# Designing a nanobody against a bacterial heavy metal transporter

The target is a bacterial heavy metal transporter, possibly just one domain of it: MKKTYKLENLGCANCANLMGEHISKLDGVSNAKVNFMLSKLTVEVEEGKEVPSKEELQNVIKKIENQCVIL

The starting nanobody, numbered sequentially along its chain: QVQLVESGGGSVQAGGSLRLSCAASGKTSSIQQMGWFRQAPGKEREGVAALFVSDGITYYADSVKGRFTVSLDNAKNTVYLQMNSLKPEDTALYYCAALAIIGYRGGHPVLQMYWGQGTQVTVSA

A model of the two together, with the target as the first chain:
Amino acid sequence: MKKTYKLENLGCANCANLMGEHISKLDGVSNAKVNFMLSKLTVEVEEGKEVPSKEELQNVIKKIENQCVIL
Amino acid sequence: QVQLVESGGGSVQAGGSLRLSCAASGKTSSIQQMGWFRQAPGKEREGVAALFVSDGITYYADSVKGRFTVSLDNAKNTVYLQMNSLKPEDTALYYCAALAIIGYRGGHPVLQMYWGQGTQVTVSA
């Protein structure tokens, strides 16, 4: 299962990479990538797992770039 | 370390098609992503389409989804933007961009954005 979100205020390419790395470590997440050029987060989850909540994803993101918001 | 050269811009009527090309040279093995931005007069530069070189996964701005296609020819280090069903609001200077790894810090890649000179696309009503 794959879900894509738009991000607001993503200003740092290295932060985007860190966001993907950190979200990929969340339980049930098989892959996560943040595309800096388009400011988009894509989250893939293992079979039988749910996508982490938007709030859970936002918490990871704000620790890396405080002003970056999932829309 | 990376040079980008765009081509393929021009003038078309609404509903028409154009294909942009961007040839990369230099340290092309360091490129993580390639894509296209555009800037219309009086507006900020915006991302249009991009792809990851490693797996070819593509991303699009909502305004162009379904009309534009980004693709990569790895053998030629060339990214393309196929623009179909063009509208006057697509009029802009189109820039090729590459996000390349220039080093590592603590095991994490350090990234640098590279830009082409731009190619003009004009869509008349």

Every outcome below comes from scoring the interface of a predicted structure, so both structures and outcomes are computed, not measured.

## CDR3 at the target's helix, and accompanying edits

Problem 1. What does F52Y/L111I, spanning the binder's CDR2 and CDR3 loops, do to the starting design?

Solution. It is predicted to strengthen binding. F52 rested against target K33 and N35, whereas Y52, with its added hydroxyl, hydrogen-bonds to N35. I111 keeps leucine's backbone hydrogen bond to target N14 but leaves A13, and binder D55 loses its salt bridge to target K33. Neither edit can be credited alone. Both enter the incumbent, the best design so far, on which the next step builds.

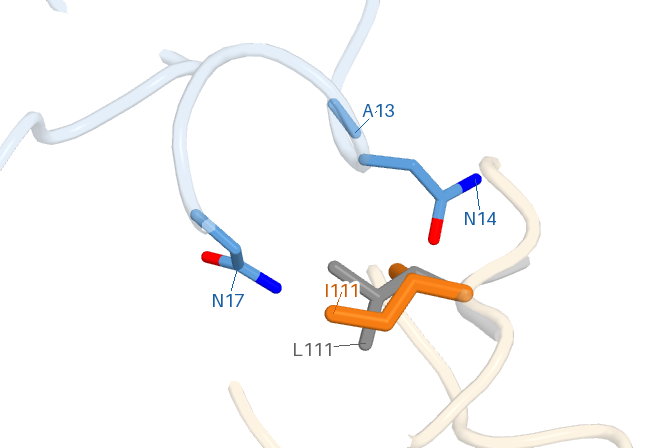
L111I beside target A13, N14 and N17, with the old side chain gray, the new one orange and target residues blue. Only one of the repeated predictions is pictured each time, with dashes for its possible hydrogen bonds; a bond that most other predictions lack is treated as absent in the text.

Problem 2. How does A97V/I111Q, entirely within CDR3, compare with the incumbent?

Solution. It is inferior by the score and is dropped. The larger V97 settles against target M37, which alanine only grazed, while binder L99 shifts from target M37 to A13. Q111 preserves the backbone bond to target N14. Either edit could be responsible.

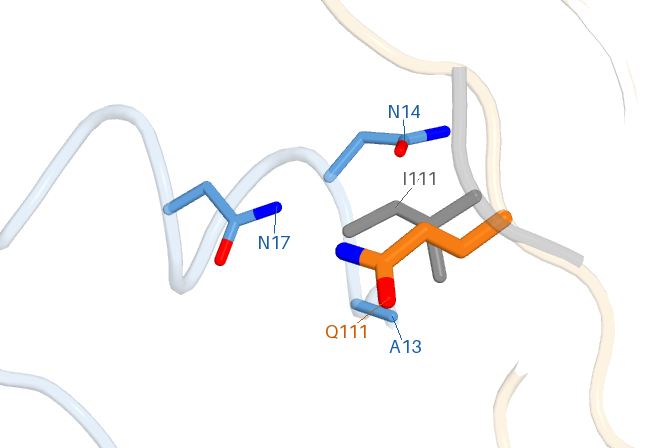
I111Q with target A13, N14 and N17.

Problem 3. What follows from a smaller residue at 52 and an acid at 111, Y52V/I111D?

Solution. Predicted binding is about the same, and the incumbent stays. Both positions lose their hydrogen bonds, to target N35 and N14 respectively, while binder P109 gains contact with N14. That gain may compensate, or those bonds may contribute little here.

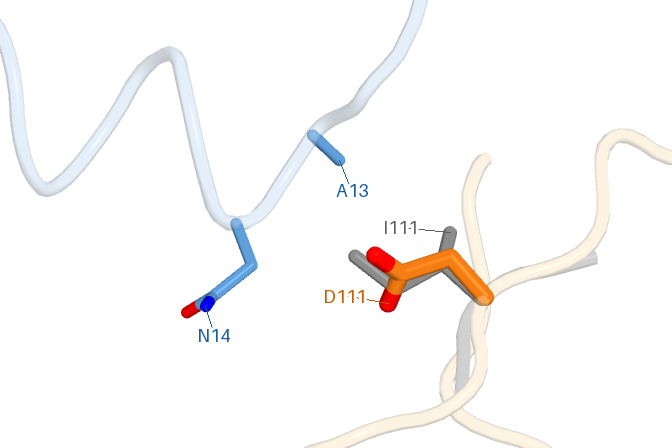
I111D near target A13 and N14, with the old binder overlaid on the new pose.

Problem 4. What about a small amide in CDR3, I111N?

Solution. The modelled interaction gets weaker, so isoleucine remains. N111 touches target A13 but lacks the backbone bond to N14. Binder Y52 also loses its bond to target N35, and binder M113 leaves target F36, suggesting that one edit can unsettle the wider interface.

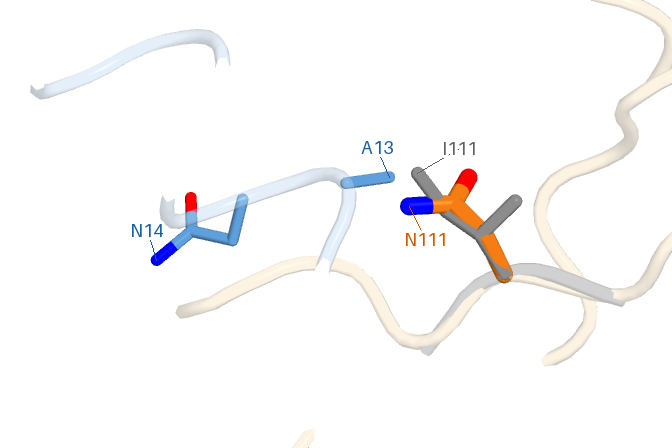
I111N near target A13 and N14, with the old binder overlaid on the new pose.

Problem 5. How does M34W/I111S fare, enlarging a CDR1 residue and shrinking one in CDR3?

Solution. This pair is predicted to weaken binding and is set aside. Binder residue 34 hardly reaches target M37 in either form. S111 loses the backbone bond to target N14, and binder L99 trades target M37 for A13. The edits' effects cannot be separated.

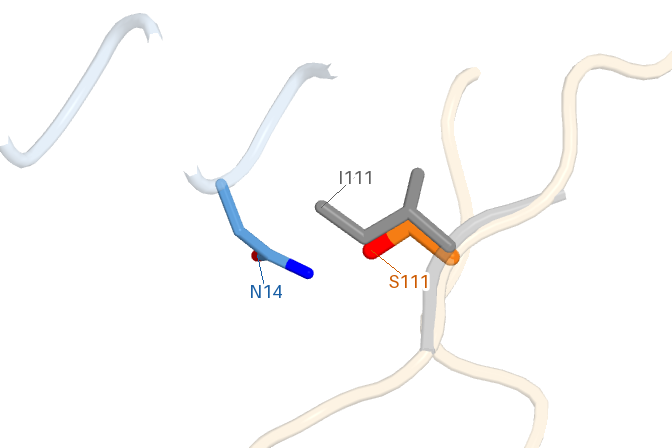
I111S near target N14, with the old binder overlaid on the new pose.

## Around the target's hydrophobic loop

Problem 6. Y59F/L99M removes a CDR2 hydroxyl and makes a CDR3 side chain more flexible. What happens?

Solution. By the score, the result is inferior, and the incumbent stands. F59 lies against target N35 and L38 as tyrosine did. M99 keeps leucine's contacts with target F36 and M37 and adds A13, but binder Y52 loses its bond to target N35. Extra packing does not guarantee improvement.

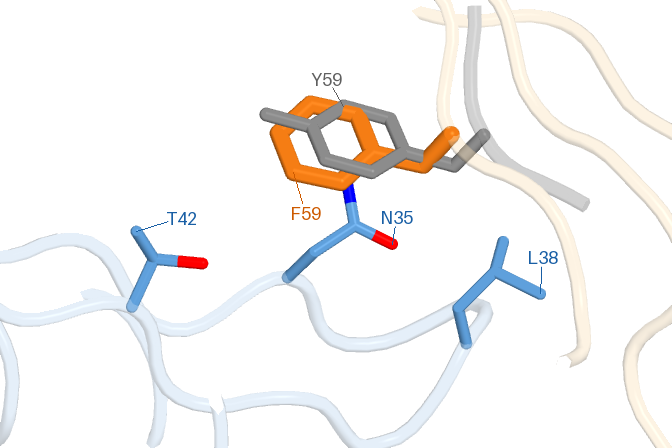
Y59F with target N35, L38 and T42.

Problem 7. What does A50T in CDR2 do?

Solution. It is predicted to weaken binding greatly and is discarded. A50 sat against target M37, and threonine's branched, polar side chain may fit poorly there. The complex cannot be modelled reliably, so this remains an inference.

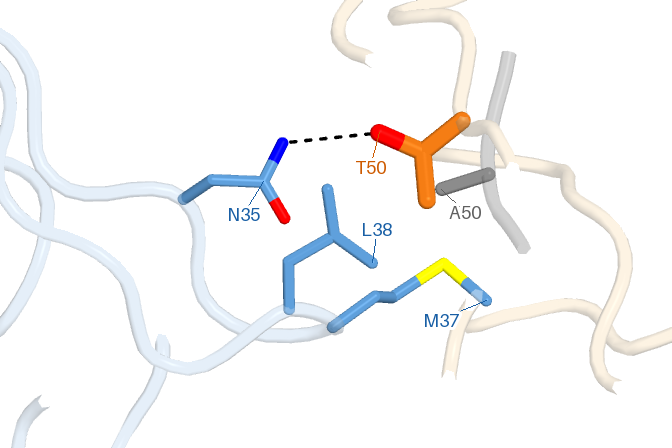
A50T with target N35, M37 and L38.

Problem 8. And an aromatic ring in CDR3, L99F?

Solution. The design is far inferior by the score, so leucine stays. L99 nestled against target F36 and M37. The rigid ring may be too bulky, though the binder's placement is too uncertain to show new contacts.

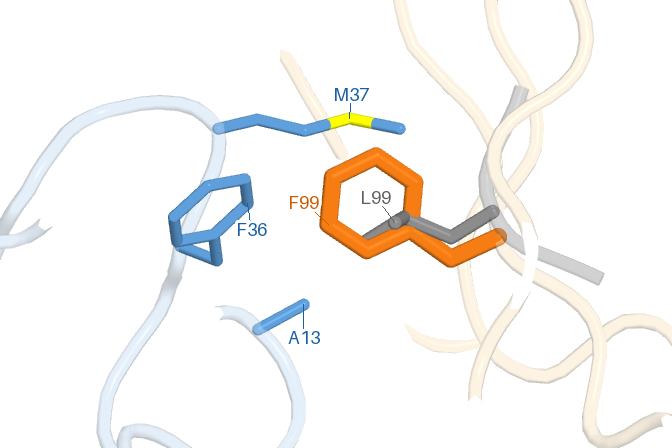
L99F with target A13, F36 and M37.

## CDR2 along the target's strands and loop

Problem 9. How does the interface respond to two acids in CDR2, Y52D/I57E?

Solution. The modelled interaction gets much stronger. D52 keeps tyrosine's hydrogen bond to target N35 and adds a salt bridge to K33. Where I57 had no stable contact, E57 pairs with target K2 and K33. Binder Q33 gains bonds to the backbone of target V34 and F36, although binder D62 loses its bridge to target K40. Matching the lysines' positive charge probably explains the gain, and both edits join the incumbent.

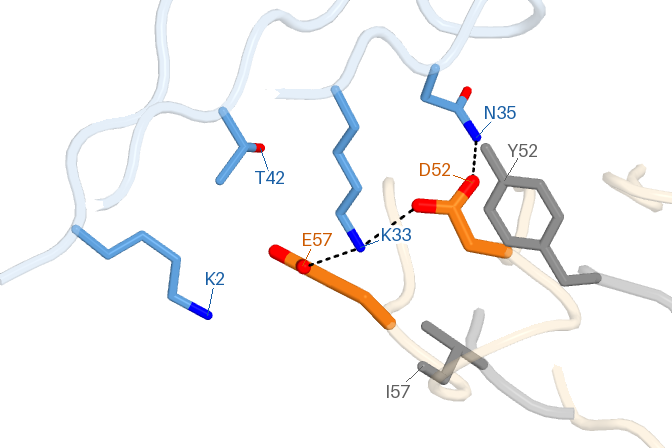
Y52D/I57E with target K2, K33, N35 and T42.

Problem 10. With those acids in place, what does A50T do?

Solution. Predicted binding weakens sharply, and alanine is retained. T50 keeps contact with target M37, adds L38 and hydrogen-bonds to N35. However, binder Q33 loses its bonds to target V34 and N35. Threonine seems to intrude on a site that suits a tiny side chain, consistent with step 7.

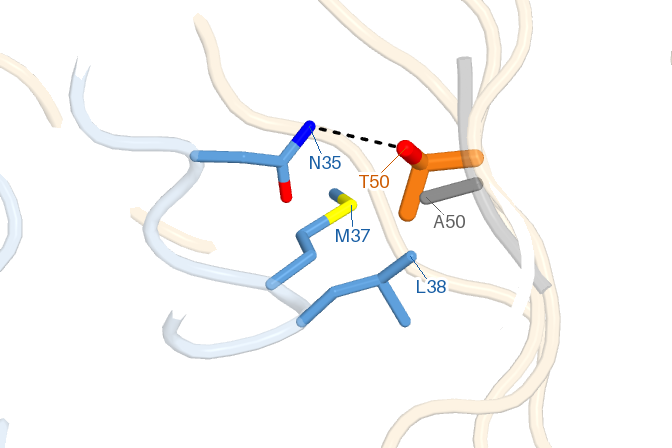
A50T among target N35, M37 and L38.

Problem 11. What comes of placing amides in CDR2 and CDR3 with Y59N/V110Q?

Solution. The pair is inferior by the score and is not kept. Y59 spanned target N35, L38 and K40, while the shorter asparagine reaches only L38. Residue 110 merely brushes target N14 either way. Binder D62 regains its bridge to target K40, but binder Q33 loses its bonds to target V34 and N35. Losing the ring plausibly contributes.

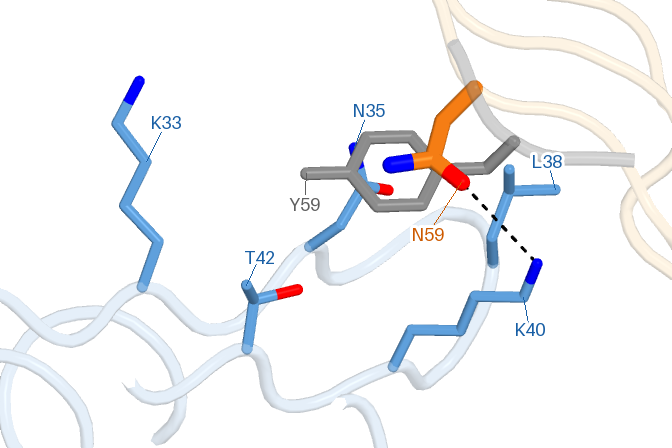
Y59N with target K33, N35, L38, K40 and T42.

Problem 12. How does E57P/Y59M in CDR2 compare?

Solution. It is predicted to weaken binding substantially, leaving the incumbent unchanged. M59 covers the same target residues as tyrosine, but proline cannot replace glutamate's salt bridges to target K2 and K33. Binder Q33 again lets go of target V34 and N35. The missing charge is a likely cause, though this step does not isolate it.

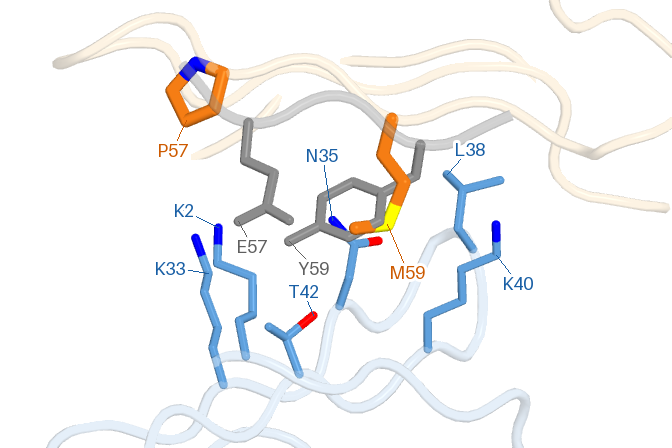
E57P/Y59M with target K2, K33, N35, L38, K40 and T42.

## Across the three binding loops

Problem 13. What happens when a CDR1 amide becomes an acid, Q33E?

Solution. The design is superior by the score and becomes the incumbent. Like glutamine, E33 hydrogen-bonds to target N35 and the F36 backbone. It exchanges a backbone bond at target V34 for one at M37 and adds packing against F36. A carboxylate accepts hydrogen bonds well, which may suit this loop's backbone NH groups.

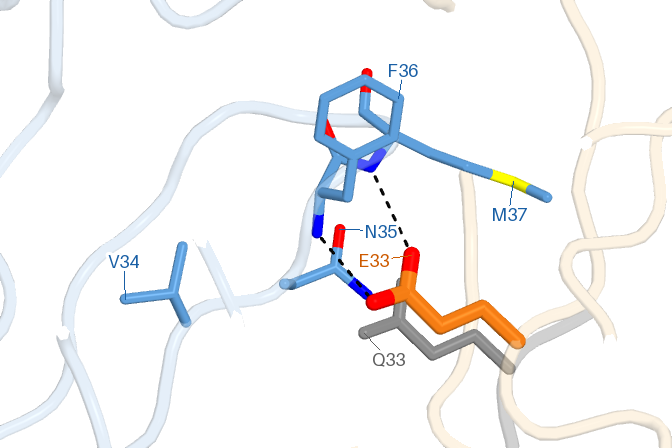
Q33E with target V34, N35, F36 and M37.

Problem 14. What is the effect of L51Y/D52G, at neighbouring CDR2 positions?

Solution. The modelled interaction gets far weaker, and neither edit is adopted. L51 scarcely met target N35, and Y51 has no lasting contact. G52 gives up aspartate's links to target K33 and N35, while binder E33 loses its hold on target F36. Removing the acid probably hurts, though the tyrosine or glycine's flexibility could also disturb CDR2.

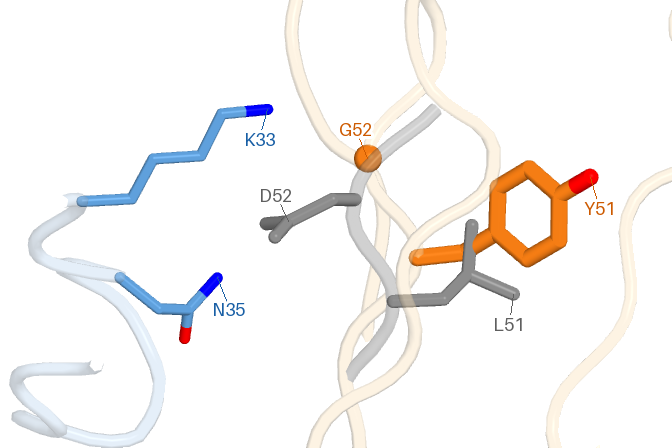
L51Y/D52G with target K33 and N35.

Problem 15. How does an aromatic residue in CDR3, I111F, fare?

Solution. This edit is predicted to strengthen binding and is carried forward. F111 retains isoleucine's packing on target A13 and N17 and its backbone bond to N14, and now also lies against N14. The broad ring probably covers this helix surface more fully.

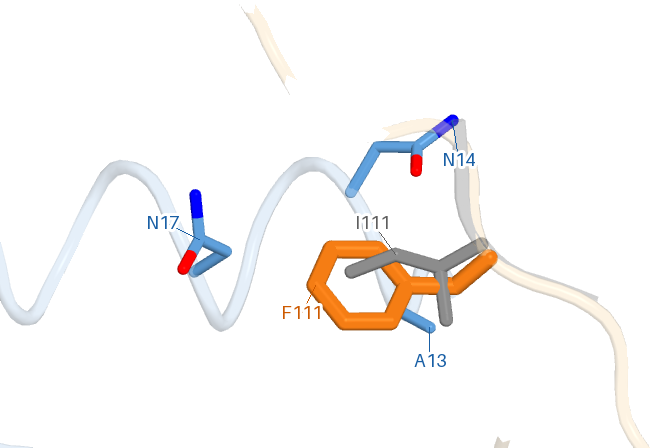
I111F with target A13, N14 and N17.

Problem 16. What does L51F/E57P in CDR2 do?

Solution. The score rates it far inferior, so the incumbent holds. F51 finds no consistent partner, and P57 forfeits the bridges to target K2 and K33. A new hydrogen bond from binder S54 to target K33 apparently cannot compensate. As in step 12, this points to E57, although a second edit again clouds the comparison.

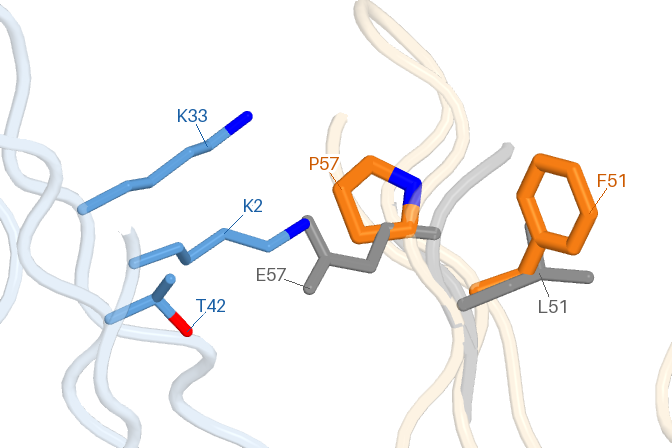
L51F/E57P with target K2, K33 and T42.

## The whole interface

The best design carries Q33E/F52D/I57E/L111F. It is far superior to the start by the score, and its interface is predicted with confidence.

Its sequence: QVQLVESGGGSVQAGGSLRLSCAASGKTSSIQEMGWFRQAPGKEREGVAALDVSDGETYYADSVKGRFTVSLDNAKNTVYLQMNSLKPEDTALYYCAALAIIGYRGGHPVFQMYWGQGTQVTVSA

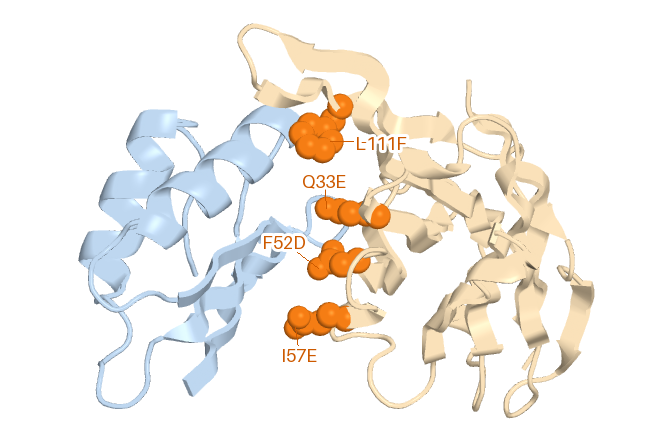
The final complex, with the target pale blue, the binder pale orange and side chains that differ from the start as orange spheres.

The predictions favor acids facing the target's strand lysines: binder D52, D55 and E57 all pair with target K33, and E57 also reaches K2. They favor glutamate at binder position 33 to hydrogen-bond with target N35 and the adjoining loop backbone.

Around that loop's F36, M37 and L38, they favor snug hydrophobic packing, supplied by binder F37, A50, Y59, A97, L99 and M113. Against the target's helix at A13, N14 and N17, they favor phenylalanine at binder position 111, where no design with a polar replacement improved on its incumbent.

In the binder, the predictions argue against threonine at 50 and phenylalanine at 99. Less directly, because the edits came in pairs, they also discourage removing the acids at 52 and 57 or replacing Y59.